User: The target is an Lrp/AsnC family transcriptional regulator from Niveispirillum, possibly one domain of it.

Target sequence: MISLDNFDVKLLSAIQEKGDITLSELAEKVCLSSSQCSRRLQRLREEGYVSRITALLSPQKLGFSLKSYVVVTLRSHATEHTSEFSGFVQSSPQILECCMLTGDADYMLKVVAADLKAFDHFVQGLLRLPCIATVRSSLVLRDLKETTDLPLPL

Starting antibody Fv: VH: EVQLVQSGAEVKKPGSSVKVSCKASGGNFYLSAISWVRQAPGQGLEWMGGYFINLLKINYAQKFQGRVTITADESTSTAYMELSSLRSEDTAVYYCARSNTADNLKRGLLRYVFQYWGQGTLVTVSS VL: DIQMTQSPSSLSASVGDRVTITCRASQSISDDLNWYQQKPGKAPKLLIYDASKLHSGVPSRFSGSGSGTDFTLTISSLQPEDFATYYCQQSLFLPPTFGQGTKLEIK

In silico complex, binder last:
């Protein structure tokens, strides 16, 4: 359950804000020694509170000018249909996220593409799947908020 | 079962062009990467270019840039390679090779693994 | 371009022998190294991908190892059908490049 103390929560808060934060910066920020920060971070990683450390890249600077949310329904939830869809998702690097939804739709996809031509080609590939009943896509015009920060209990 | 069937052997004059077809069956062609690899008589293998169909991404070997054109027709599951301005040193067997994008994708990078090969097309360039 | 150098360029061996073919890359290619077998008049066939993973349908007597710049293909007990030319190929950098080949002849 919860085995975190206030120092652990402060460490997690600091690392999610700046993943390349140094031990000396951490020590100052959370009022622990560098060795205590190091031991606690190692434990937090080993226990799974830190899933991974990675960089966030600029899609625009790397030529991914288009982002879309694509909502999908399958013709049925039979194994051949769900397996076919899952295979398509895993084989499509344009798909950054895919989640199963409650409600009217079955899945939501987060999709990036270089431009409308590339996005249209992706949608046509998706529509060719026998398992697909409907596809509805919405292009993102502007991001108002985008964060990976969790609201940690303090 | 994945199969690749190429068009038949051709004899061409220097300066002309050749277009070789590669019809794929089995699997999902949209999710394929199709490459062209040639082999001159008694020589090794040389990659000419490849096409990640789902991404509309084509890469050409620098040596062939400007002379080779790779295309695909998704409605017929057929890839094509056209080589122009033929020379005698272009005499070779031309192979198409196919792989799934999933097997070519590693940590966000696309790479070439040639899982399945066509039977080859002999192109002879002679005056 | 990444140069792939195979050794030896040819060899003869008897049925039942253990055969080892090496491949060296001109710079590190991690484990992105594939092995192919080509019989005369036939298309190449994939044997090993990602240095050590056996492609579907390939006999278990074939194995691959290595990482970085030095790689090895091993046939643990040579069979008559293993007479062929073997190629390594790096897949990390464009263009993908092949070694010059190793011709394996059965005594």

How does this design sit on the target?

Expert: The complexes are computer models, and every binding outcome is a prediction drawn from them. Numbering is sequential along each chain.

The heavy chain makes the contacts. Its Tyr30 lies against the target's helical Phe88, His121 and Gly125, and its Leu31 against Phe88 and Ser91. In CDR-H2, the Asn54 backbone hydrogen-bonds to target Gln94 and His121, Leu55 covers the loop residues Pro93 and Gln94, and Leu56 meets Lys117 and His121. In CDR-H3, Thr101 and Leu105 rest on target Pro93, and Ala102 on Ser91. Framework Glu74 hydrogen-bonds to target His121 and forms a salt bridge with Arg128.

User: Do heavy-chain Y30S, L31I and L55F reduce the hold on the target?

Expert: Yes, the predicted hold is greatly reduced, and no reliable pose emerges. Serine lacks the ring that covers target Phe88, His121 and Gly125, while the other mutations reshape two interface leucines. Their effects cannot be separated.

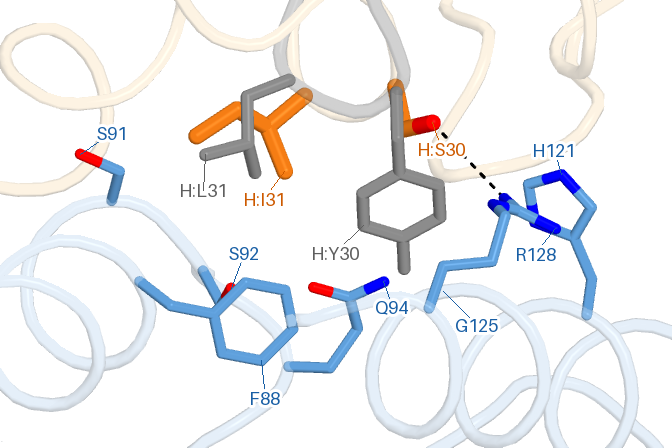
Heavy-chain Y30S and L31I near target Phe88, Ser91 and His121, with old side chains gray, new ones orange and target residues blue. Here and below, any dashes link polar atoms that lie close in one sampled model; the text counts only contacts that most of the models share.

User: I'm considering ordering heavy-chain F52Y and A102G with light-chain H55F. Does that bind better or worse?

Expert: Better; predicted binding improves, and this design becomes the incumbent. Heavy-chain Gly102 only grazes target Ser91, which gains a hydrogen bond from heavy-chain Asn100. Removing the alanine methyl may make room, but the other two mutations could contribute despite lacking steady target contacts.

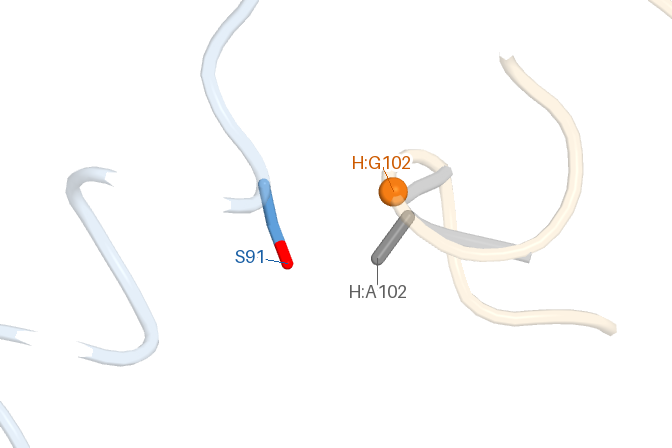
Heavy-chain A102G beside target Ser91.

User: With heavy-chain Y30W, L55G and L56I, is binding tightened or loosened?

Expert: Much loosened, by the look of the prediction, with no dependable pose. Glycine removes the side chain covering target Pro93 and Gln94, tryptophan adds bulk near Phe88, and isoleucine changes the shape facing His121. Any could be responsible.

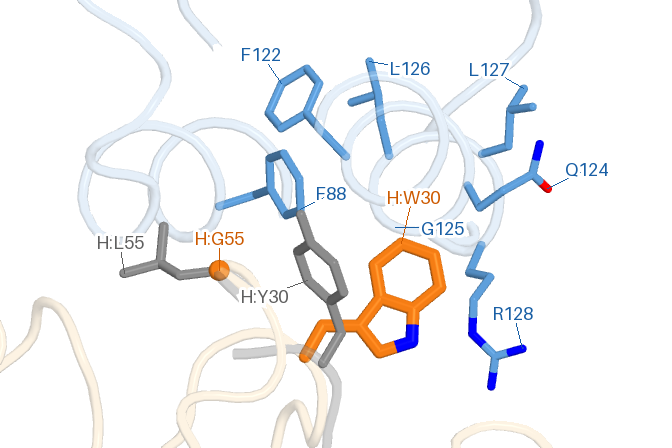
The heavy-chain Y30W and L55G variant laid onto the earlier pose, near target Phe88, Gly125 and Arg128.

User: Judge heavy-chain N28Q with L56V: does binding drop?

Expert: Yes, it is predicted to drop sharply. Heavy-chain residue 28 still brushes target Leu129, and residue 56 still meets His121. However, heavy-chain Tyr30 loses His121 and the Asn100 bond to target Ser91 disappears, suggesting that the mutations disturb the wider fit.

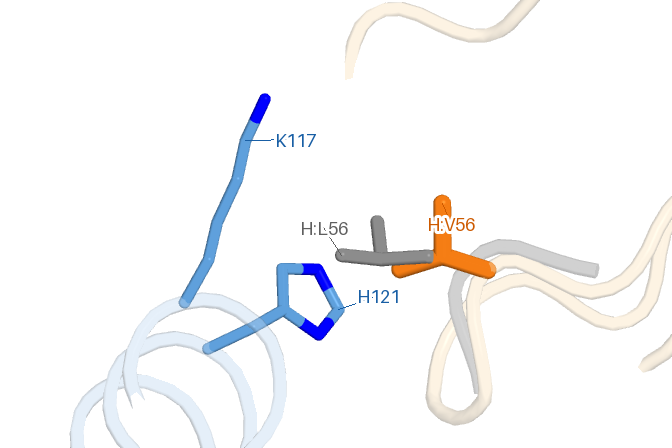
Heavy-chain L56V beside target Lys117 and His121.

User: Should the combination of heavy-chain L31Q, I53S and G102T be avoided?

Expert: Yes, predicted binding falls steeply and the pose becomes uncertain. Glutamine puts a polar amide where leucine meets target Phe88, serine replaces an isoleucine that skims His121, and threonine adds bulk beside Ser91. Each is a plausible cause.

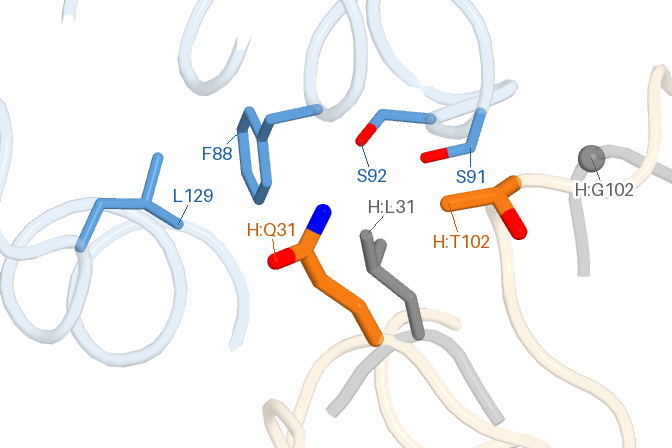
Heavy-chain L31Q and G102T near target Phe88, Ser91 and Ser92.

User: Do heavy-chain L55F and G102W weaken the hold?

Expert: Yes, the modelled hold is far weaker, without a trustworthy pose. Rings replace the leucine on target Pro93 and Gln94 and the glycine beside Ser91. Crowding at heavy-chain position 102 is possible, though untested alone.

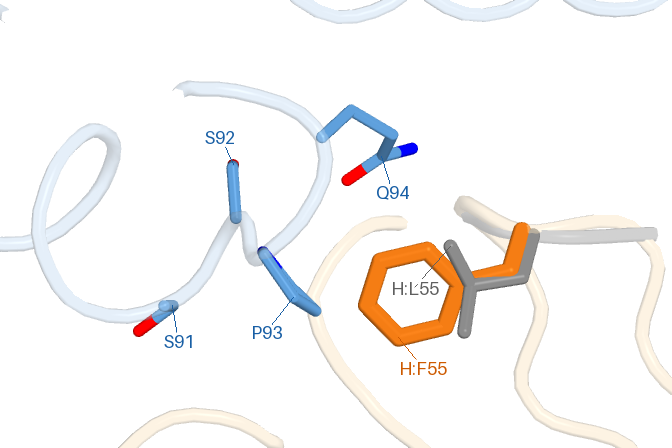
Heavy-chain L55F near target Pro93 and Gln94.

User: Would heavy-chain I53L with T101I bind better or worse than the incumbent?

Expert: Much worse; predicted binding drops. Heavy-chain residue 53 goes from skimming target His121 to a backbone hydrogen bond with it. But heavy-chain Ile101 only brushes Ser91 and Pro93, whereas threonine sits against Pro93, and the Asn100 bond is lost. A small polar residue may suit this spot better.

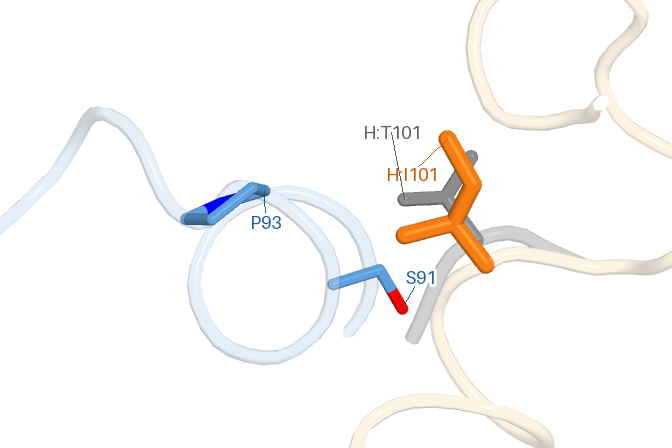
Heavy-chain T101I beside target Ser91 and Pro93.

User: Do heavy-chain L56I and T101Y tighten or loosen binding?

Expert: They loosen it greatly in the prediction, leaving no settled pose. Isoleucine branches closer to the backbone than the leucine on target His121, and tyrosine is much larger than the threonine on Pro93. Either could spoil the fit.

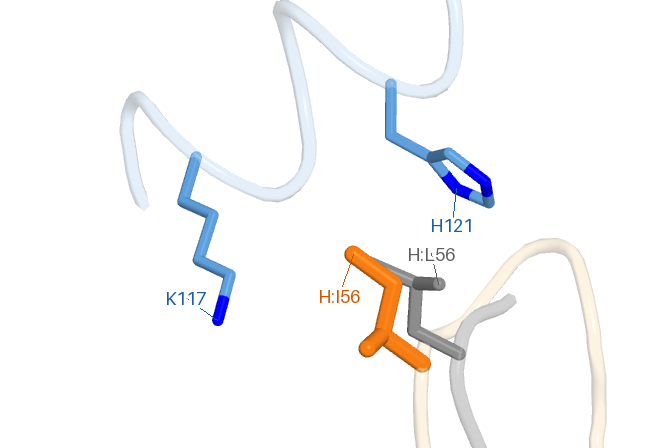
Heavy-chain L56I near target Lys117 and His121.

User: Judge heavy-chain L31F alone: does binding drop?

Expert: Yes, computed binding drops heavily, and no convincing pose remains. This single mutation isolates the position. Leucine fits against target Phe88 and Ser91, where a rigid ring is probably too large or the wrong shape.

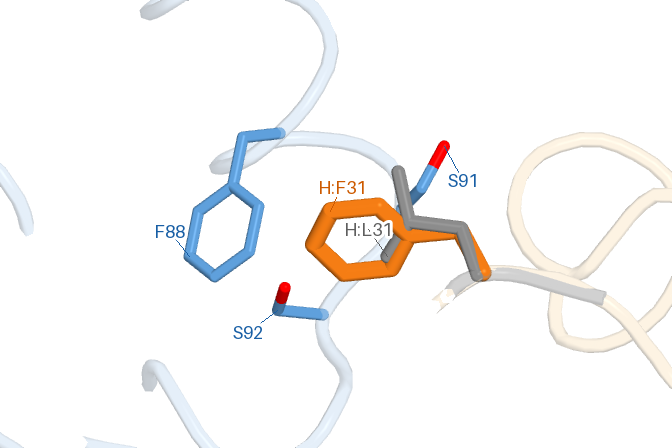
Heavy-chain L31F laid onto the earlier pose, beside target Phe88, Ser91 and Ser92.

User: Should I avoid combining heavy-chain Y30F, L31A and L105W?

Expert: Yes, expected binding drops a long way, and the model cannot place the antibody reliably. The mutations remove the tyrosine's hydroxyl, shrink the side chain on target Phe88 and Ser91, and enlarge the one on Pro93. None can be singled out.

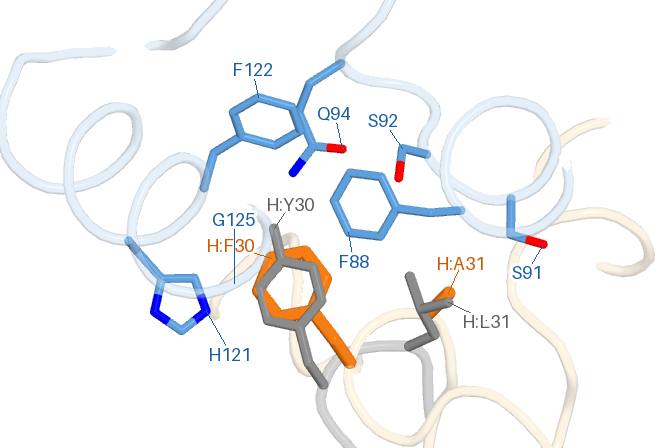
Heavy-chain Y30F and L31A near target Phe88, Ser91 and His121.

User: Do heavy-chain Y30I and L31V reduce the hold?

Expert: Yes, the predicted hold is reduced. Heavy-chain Val31 keeps target Phe88 and Ser91, but Ile30 reaches only Gly125, giving up Phe88 and His121. Heavy-chain Asn54 gains a hydrogen bond to Gln94 while Asn100 loses its bond to Ser91. The missing ring seems the likeliest cause.

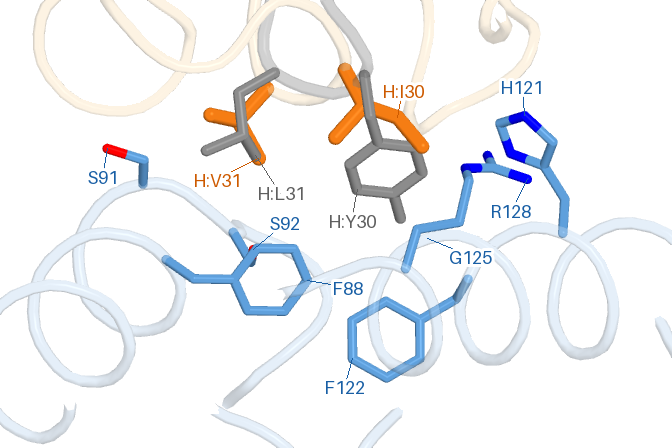
Heavy-chain Y30I and L31V near target Phe88, His121 and Gly125.

User: If I order heavy-chain L55W, should I expect better or worse binding?

Expert: Neither; it is predicted to be about the same, so the incumbent stays. Tryptophan keeps target Pro93 and Gln94 and also reaches Phe64. Heavy-chain Asn54 gains a bond to Gln94 and Leu110 meets Pro93, but the Asn100 bond goes, perhaps cancelling the gains. Evidently a large ring can fit here, so size alone is unlikely to explain the designs containing L55F.

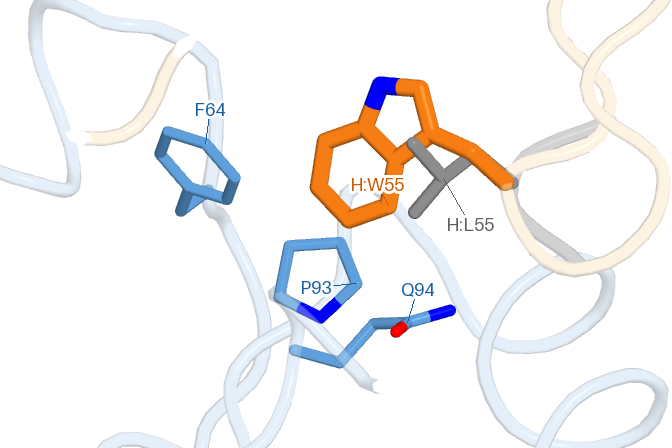
Heavy-chain L55W beside target Phe64, Pro93 and Gln94.

User: With heavy-chain L105F and V113I, is binding tightened or loosened?

Expert: Tightened, according to the prediction, making this the incumbent. Heavy-chain Phe105 rests on target Pro93 as leucine does, and residue 113 has no steady target contact either way. Aromatic faces often stack well on proline, but the credit belongs to the pair.

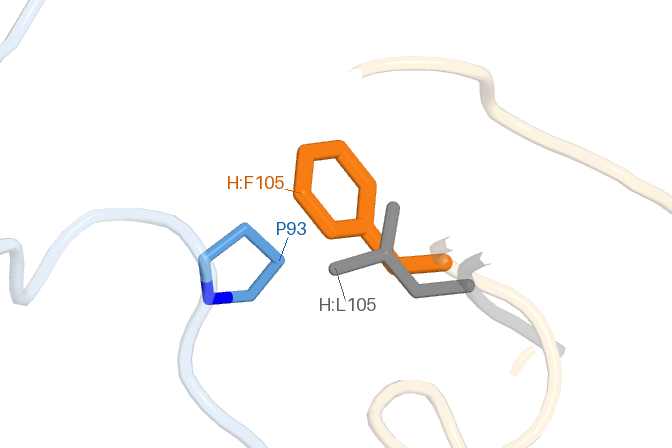
Heavy-chain L105F beside target Pro93.

User: Judge light-chain I29V: does binding drop?

Expert: No, predicted binding holds about steady, and the mutation is not kept. Neither side chain at this CDR-L1 position makes steady target contact, so losing one carbon probably matters little.

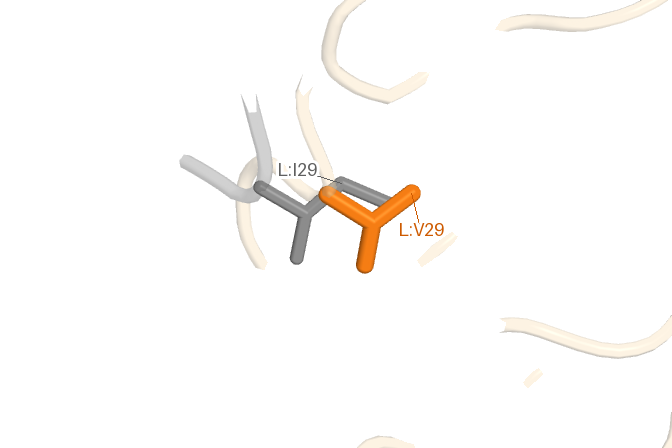
Light-chain I29V, with no target residue close enough to draw.

User: Should heavy-chain S99A with N104T be avoided?

Expert: No, the pair boosts predicted binding and is carried forward. Neither position steadily touches the target, before or after. Nearby, heavy-chain Thr101 trades its contact with target Pro93 for a hydrogen bond to the Ser91 backbone, suggesting that CDR-H3 settles differently.

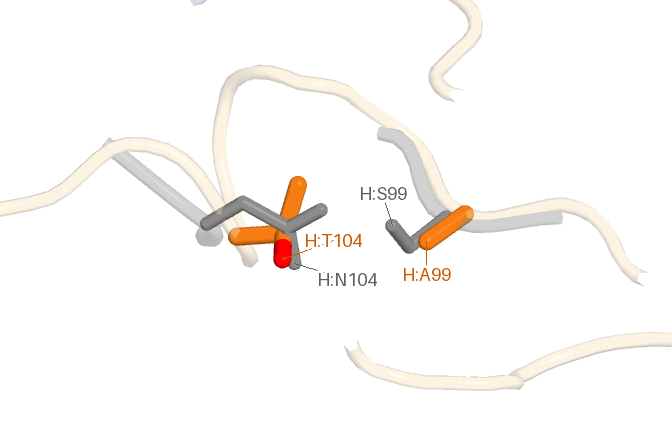
Heavy-chain S99A and N104T, with no target residue close enough to draw.

User: Does heavy-chain N54E reduce the hold?

Expert: No, the predicted hold becomes firmer, and the mutation is kept. In the incumbent, asparagine hydrogen-bonds to the target's Ser91 backbone and uses its own backbone to bond with Gln94 and His121. Glutamate keeps the His121 bond, and its side chain lies against and hydrogen-bonds to Ser92 and Gln94. Its longer reach probably suits these polar loop residues. Heavy-chain Leu56 also regains target Lys117, although Tyr30 loses a hydrogen bond to Gln94.

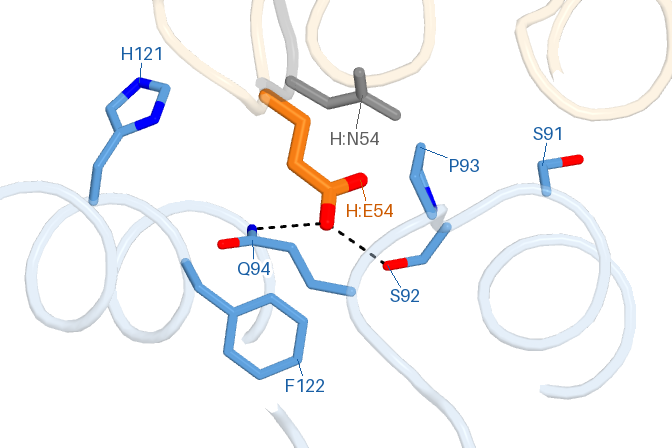
Heavy-chain N54E near target Ser92, Gln94 and His121.

User: Which design is best overall?

Expert: The one combining heavy-chain F52Y, N54E, S99A, A102G, N104T, L105F and V113I with light-chain H55F. It is predicted to bind far better than the start, with a confidently modelled interface.

Final sequence: VH: EVQLVQSGAEVKKPGSSVKVSCKASGGNFYLSAISWVRQAPGQGLEWMGGYYIELLKINYAQKFQGRVTITADESTSTAYMELSSLRSEDTAVYYCARANTGDTFKRGLLRYIFQYWGQGTLVTVSS VL: DIQMTQSPSSLSASVGDRVTITCRASQSISDDLNWYQQKPGKAPKLLIYDASKLFSGVPSRFSGSGSGTDFTLTISSLQPEDFATYYCQQSLFLPPTFGQGTKLEIK

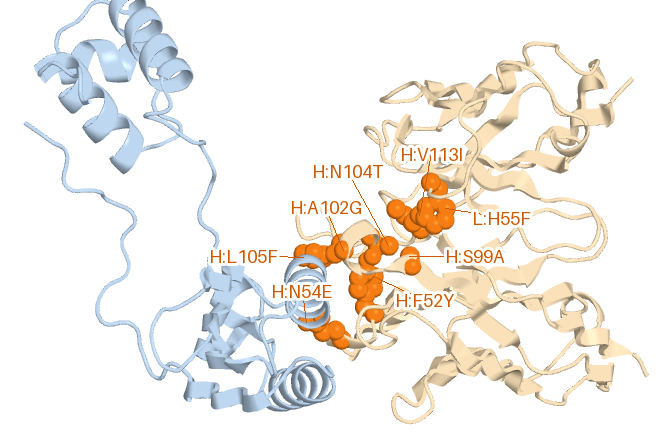
The whole final complex, with the target pale blue, the binder pale orange and side chains that differ from the start as orange spheres.

User: What does this target want from a binder?

Expert: The predictions favor hydrophobic cover on its helices and Pro93, with hydrogen bonds around Ser91, Ser92 and Gln94. On the heavy chain, that means Tyr30 spanning target Phe88, His121 and Gly125, Leu31 on Phe88, and Leu56 on Lys117 and His121. Target Pro93 takes leucine or tryptophan at heavy-chain position 55 and phenylalanine at 105.

The favored polar partners are heavy-chain Glu54 for target Ser92 and Gln94, and Asn100 and Thr101 for Ser91, with a small residue at 102. Heavy-chain Glu74 pairs with target His121 and Arg128, though it is never varied.

The clearest thing to avoid is phenylalanine at heavy-chain position 31. The predictions also disfavor replacing heavy-chain Tyr30, using valine or isoleucine at 56, and adding bulk at 101 or 102, although those warnings rest on designs with several mutations at once.